Engineer: The target is a YheU family protein from an unclassified Bdellovibrio, possibly just one domain of it: MDTEKQNEVLPPIEIPRDKLSDEIIDALIEEFVLREGTDYGAQEISLDKKKEQVRKQLDREDIRIVFDFQTATPTLVTQQEFKRIFPVSNLR

The starting design is a 63-residue minibinder: QASSRSFARKPKRELRRLIKELLKKAEELEKLEKKHGGNSRKIRIRRKALLEIAAALRDYLNQ

Modelled complex:
């Protein structure tokens, strides 16, 4: 039996930051900030400032890029979330 | 310290499978974008991301 459906559950993969264009990186950062949107309510921190903070975290690798085949989207995840996705290999 | 986030930790057969799935999804998004007359930034960005990831995997395979 040669069926491709038996392999539909693909694991997520980590994407190196330097493999994505600035346009894509900016879009990922914006989506991540908007996902945490309630954080703005008590503070008058602009969207641009939040995006800059996330960009610095990405540069430090405190935030990683992961592609999820089930949603067909790359996303930014914190190091804590990354450990949950890749628990067997605790990357440094 | 060893970096294990690179594509080098996956078998080449699995990487080819991942590329195939990425390109399939990008084609689906292209068709959806054409239905909307090319006006959906979200669809365009997602498609571009899939193509960039597929290119990165392909570049690794061709080393």

Where do they meet?

Analyst: The binder's three helices cover a site made of the target's loop around L10 to P16, a helical stretch including K19, E23 and I24, and strand residues F67, A72, T73 and P74, with F69 in a loop between them. All structures and effects here come from computation, and none from experiment.

Engineer: The first step is K10S+L50R, in a loop and helix 3 of the binder. What happens?

Analyst: The pair is predicted to weaken binding. S10 loses the lysine's contact with target I13, while R50 gives up the leucine's contact with target F67 and only grazes A72. The pose shifts. A charge may suit that nonpolar surface poorly, but either mutation could be responsible, and the starting design stays.

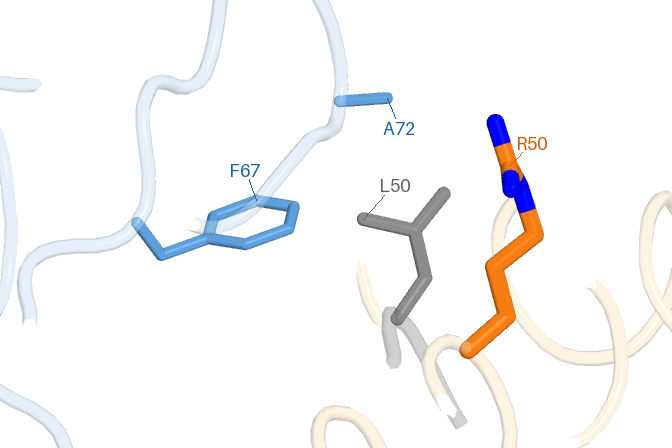
L50R beside target F67 and A72, with the old side chain gray, the new one orange and target residues blue. The close-ups each come from a single predicted structure, whose polar contacts are dashed; some don't hold up in repeat predictions, and the text doesn't count them.

Engineer: What about E21D+R44Y, in helices 2 and 3?

Analyst: It is predicted to be neutral, so it is not kept. The shorter D21 no longer reaches target L10 and F69. Y44 replaces a salt bridge to target E23 with a hydrogen bond and close contact to the same residue.

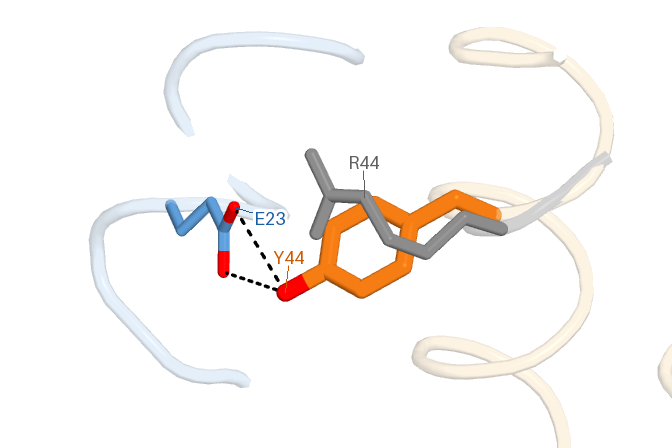
R44Y with target E23.

Engineer: And E52Q, in helix 3?

Analyst: Predicted binding is about the same. Glutamine retains both hydrogen bonds to target S21, backbone and side chain, and also touches L20. The amide has glutamate's reach, which suggests the charge is dispensable.

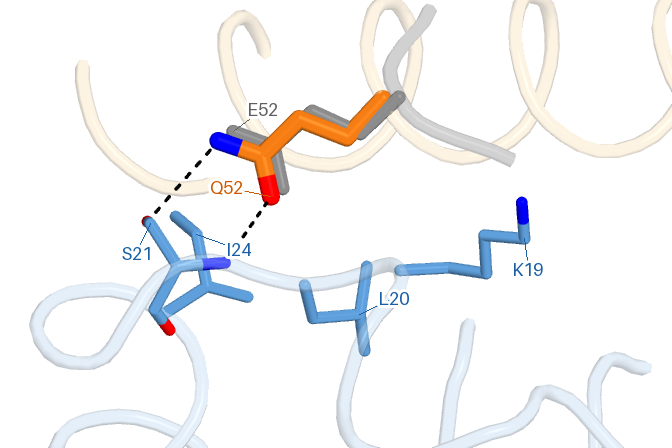
E52Q among target K19, L20, S21 and I24.

Engineer: How does F7V+E52D fare, in helices 1 and 3?

Analyst: It is predicted to destabilize the complex severely. V7 loses the phenylalanine's contacts with target I15 and P16, D52 keeps only the backbone hydrogen bond to S21, and the pose moves. Both side chains are smaller and may fall short of their partners, though their effects can't be separated.

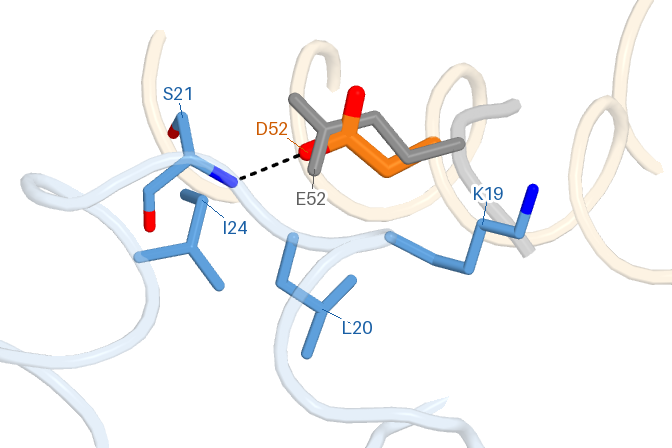
E52D among target K19, L20, S21 and I24.

Engineer: What does Q1M do at the binder's N-terminus?

Analyst: It is predicted to leave binding essentially unchanged. Neither residue makes lasting contact with the target.

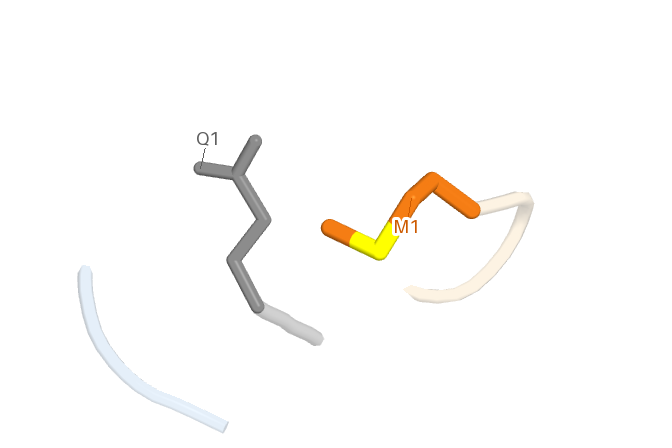
Q1M with the old binder overlaid on the new pose, and no target residue near enough to draw.

Engineer: Next is K10Y+A56K, in the loop and helix 3.

Analyst: Together they are predicted to impair binding. Y10 still meets target I13 and K56 still meets target K19, but the pose shifts, parting binder F7 from I15 and binder L18 from L10. Crowding, or repulsion between the two lysines, could be the cause. The starting design remains the best design so far.

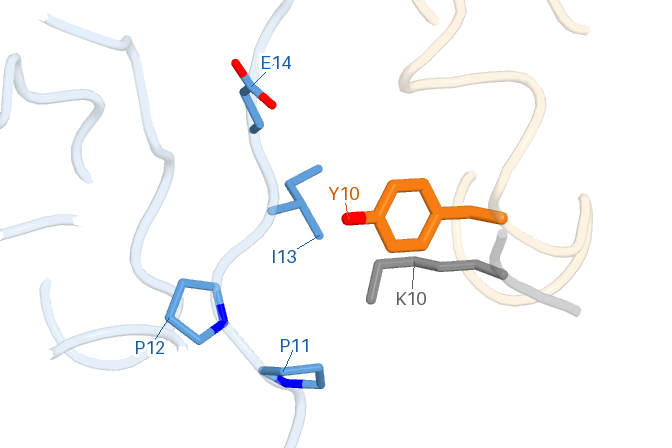
K10Y beside target P11, P12, I13 and E14.

Engineer: Does a positive charge at the terminus, Q1R, matter?

Analyst: The predicted effect is neutral. Like glutamine, arginine finds no stable partner on the target.

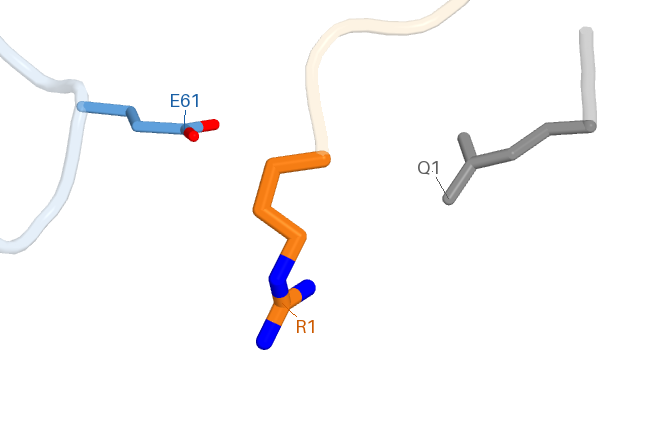
Q1R near target E61, with the old binder overlaid on the new pose.

Engineer: What about L18Y+E33M, both in helix 2?

Analyst: This step is predicted to strengthen binding and becomes the best design so far. Y18 keeps the leucine's contacts with target L10, I13 and F69, and adds P11, including a hydrogen bond to its backbone. Tyrosine offers a ring for nonpolar neighbors and a hydroxyl for an exposed backbone group. Position 33 has no lasting target contact before or after, so Y18 is the likelier cause, though it is not tested alone.

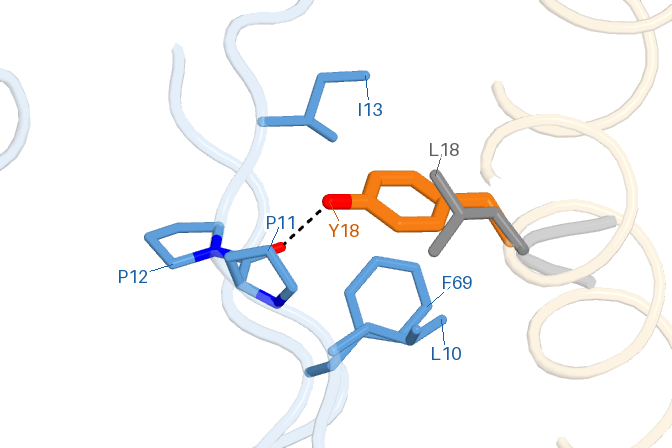
L18Y among target L10, P11, P12, I13 and F69.

Engineer: With those two carried forward, what does L22E do in helix 2?

Analyst: It is predicted to be strongly deleterious. Leucine lies against target F67 and F69, whereas glutamate only brushes A72. The pose shifts, and binder S6 and F7 lose contacts with the target's loop. A carboxylate probably cannot replace a nonpolar side chain against those rings.

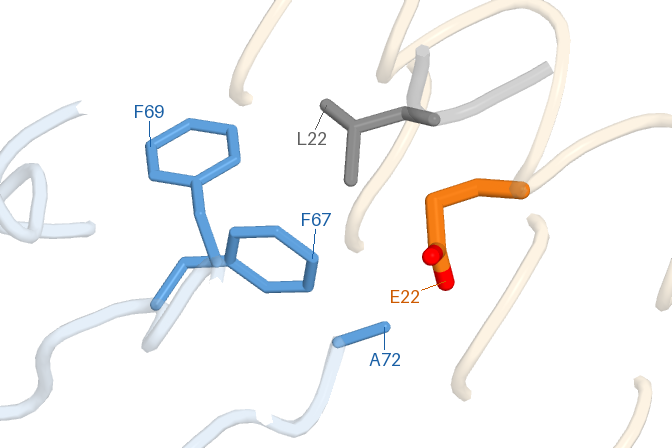
L22E with target F67, F69 and A72.

Engineer: And R17L+K25H, along the same helix?

Analyst: Predicted binding hardly changes, and the pair is not adopted. Position 17 still touches target L10 and position 25 still touches A72, so these contacts seem to tolerate different chemistry.

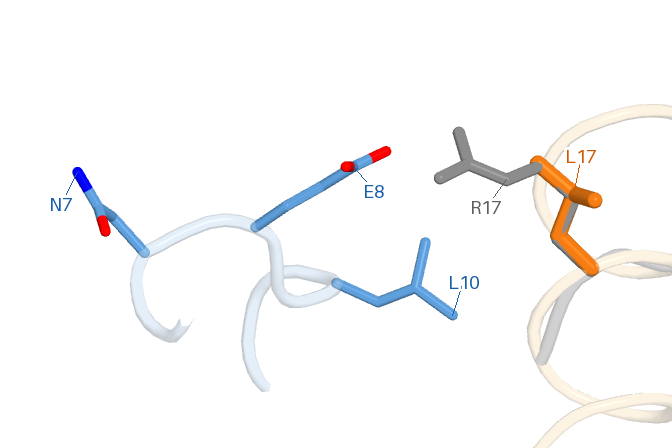
R17L beside target N7, E8 and L10.

Engineer: What if position 22 is polar but uncharged, with L22Q?

Analyst: That is predicted to weaken binding. Glutamine loses both target phenylalanines, and the pose again shifts at the expense of binder S6 and F7. The loss is smaller than with glutamate, suggesting that giving up nonpolar contact is costly and charge adds to the cost.

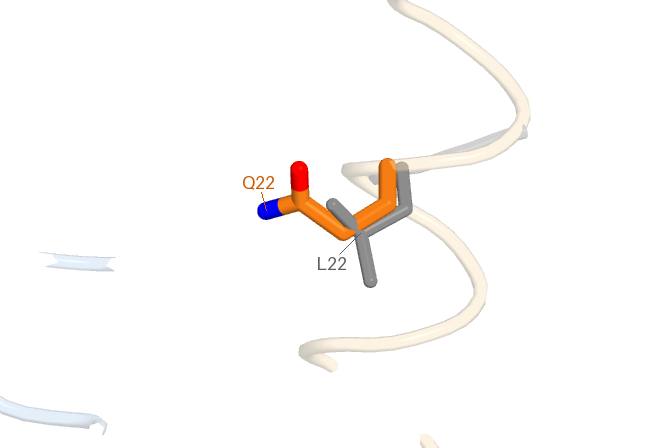
L22Q with the old binder overlaid on the new pose, and no target residue close enough to show.

Engineer: How about E14L, near the start of binder helix 2?

Analyst: It is predicted to improve binding, and it joins L18Y+E33M in the best design so far. Glutamate only skims target P11, while leucine settles against it. Proline's ring is nonpolar, so a hydrocarbon side chain is plausibly the better partner.

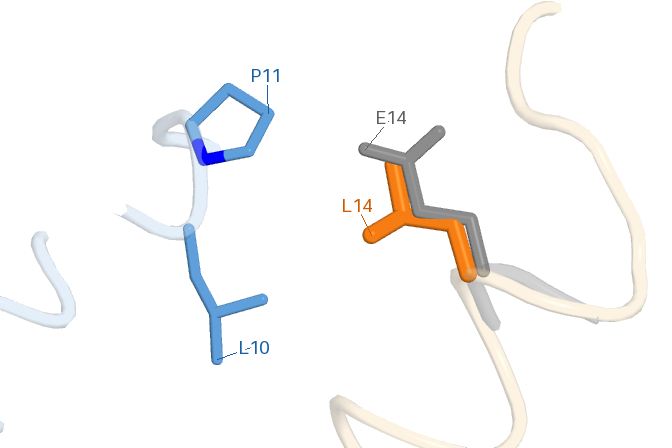
E14L beside target L10 and P11.

Engineer: With L14 in place, what does L22E do?

Analyst: It is predicted to destabilize the complex greatly here too. E22 reaches target F67 but loses F69, the pose moves, and binder S6 loses its hydrogen bond to the backbone of target E14. Mere contact with a ring apparently does not make up for the polarity.

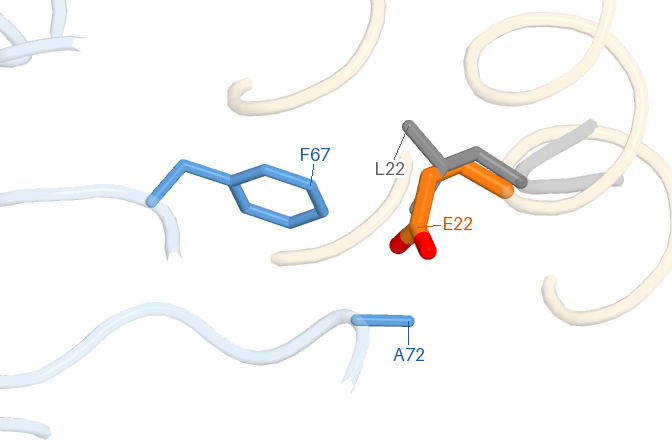
L22E with target F67 and A72, the old binder overlaid on the new pose.

Engineer: And Q1N at the terminus?

Analyst: It is predicted to be neutral. Asparagine, like the other residues tried there, has no persistent contact with the target.

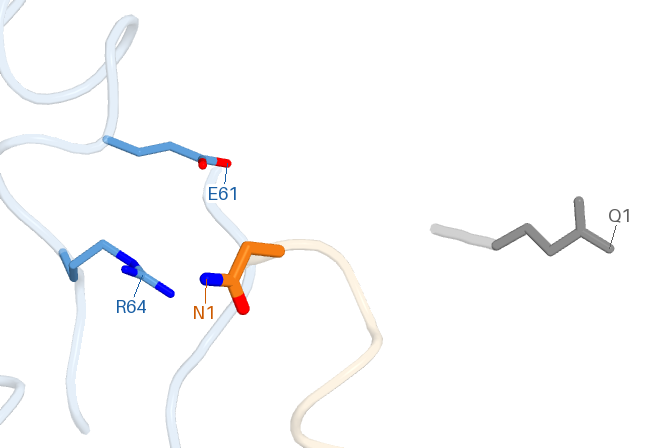
Q1N near target E61 and R64, with the old binder overlaid on the new pose.

Engineer: What does L50K do in helix 3?

Analyst: Binding is predicted to weaken sharply. Lysine leaves target F67 for A72, touching it and hydrogen bonding to its backbone. The new bond seems poor compensation for leucine against an aromatic ring. This fits the earlier step containing L50R, and here the mutation stands alone. L50 stays.

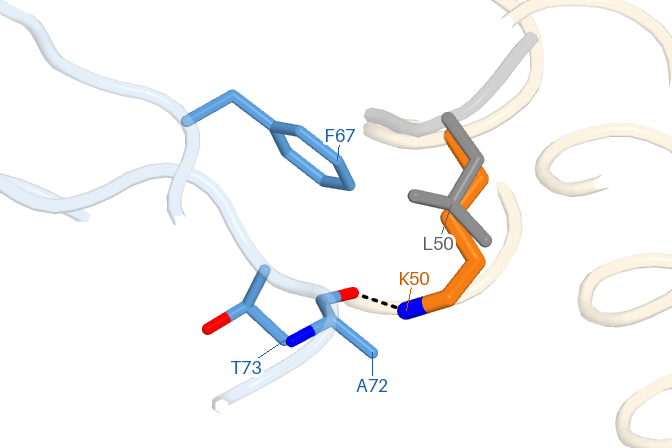
L50K with target F67, A72 and T73.

Engineer: Next is S4D+E21R, in the N-terminal loop and helix 2.

Analyst: The prediction is for no real change in binding. D4 loses the serine's faint contacts with target P16 and K19. R21 preserves the contacts with L10 and F69 and adds a hydrogen bond to the backbone of target E8. Its long chain appears to serve as glutamate's does, despite the opposite charge.

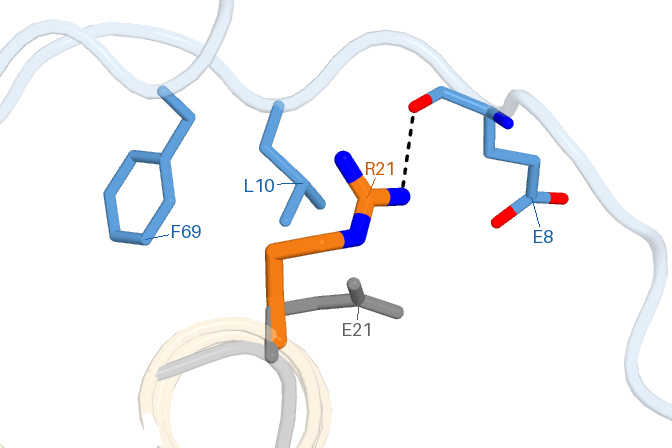
E21R with target E8, L10 and F69.

Engineer: What about A2P+L57I, toward opposite ends of the binder?

Analyst: That pair is predicted to be neutral as well. P2 gains contact with target E61, while I57 loses the leucine's marginal contact with I13.

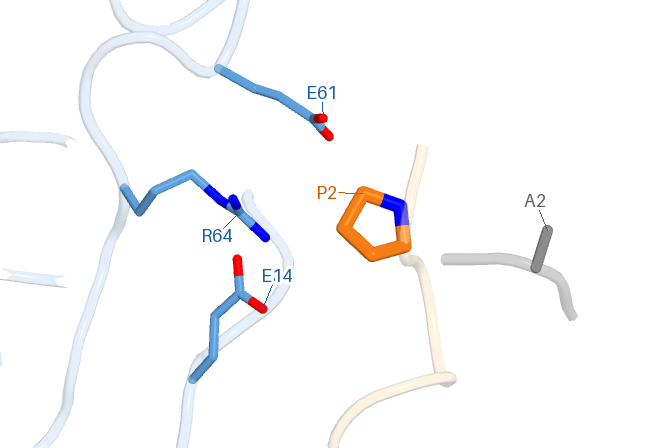
A2P near target E14, E61 and R64, with the old binder overlaid on the new pose.

Engineer: And S4D by itself?

Analyst: It is predicted neither to strengthen nor to weaken binding appreciably. The faint contacts with target P16 and K19 vanish, and aspartate forms no salt bridge with that lysine.

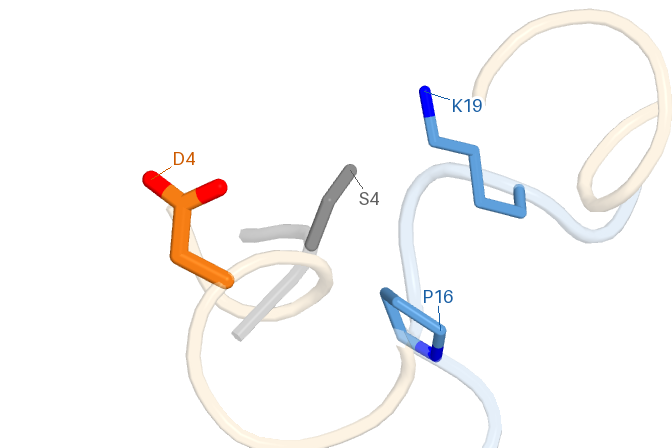
S4D near target P16 and K19.

Engineer: What happens with S4D+K48V, adding a change in helix 3?

Analyst: Predicted binding stays about level, so neither is kept. D4 again has no firm contact. V48 still touches target I24 but gives up the salt bridge to E23. Since S4D alone is predicted to be neutral, that bridge seems dispensable, perhaps because binder R44 also pairs with E23.

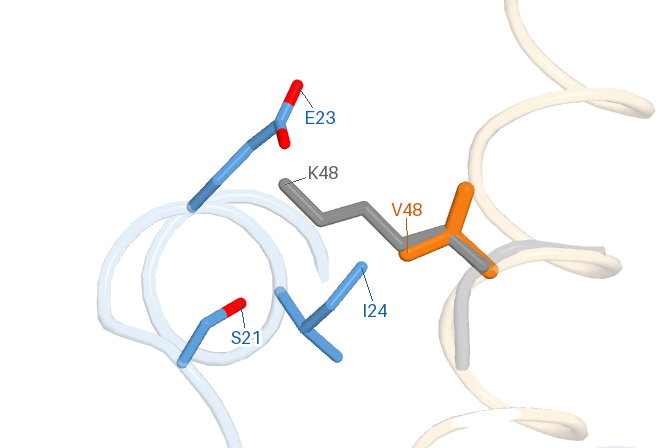
K48V with target S21, E23 and I24.

Engineer: Which design comes out best overall?

Analyst: The one carrying E14L+L18Y+E33M. It is predicted to bind far more strongly than the starting design, and its modelled interface is confident. Its sequence is: QASSRSFARKPKRLLRRYIKELLKKAEELEKLMKKHGGNSRKIRIRRKALLEIAAALRDYLNQ

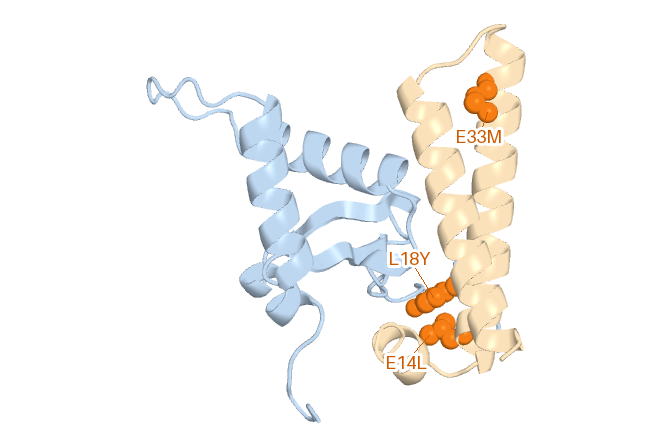
The final complex, with the target pale blue, the binder pale orange and the side chains that differ from the start as orange spheres.

Engineer: So what does this target want from a binder?

Analyst: The predictions favor nonpolar cover for the target's F67 and F69, supplied by binder L22 and L50, with I53 alongside. Along the target's loop, they favor leucine at binder position 14 against P11, and probably tyrosine at 18, which spans L10, I13 and F69 and hydrogen bonds to the P11 backbone. Less certainly, they favor keeping the large ring of binder F7 against P16, and glutamate or glutamine at 52 to reach target S21.

Binder positions 1 and 4 appear tolerant, as do 17, 21, 25, 44 and 48 in the combinations tried. The predictions argue against polar or charged residues at 22, positive charges at 50, and shrinking 7 and 52 together. They also caution against the paired changes at 10 and 56, and against trading contact with the target's aromatic rings for a hydrogen bond.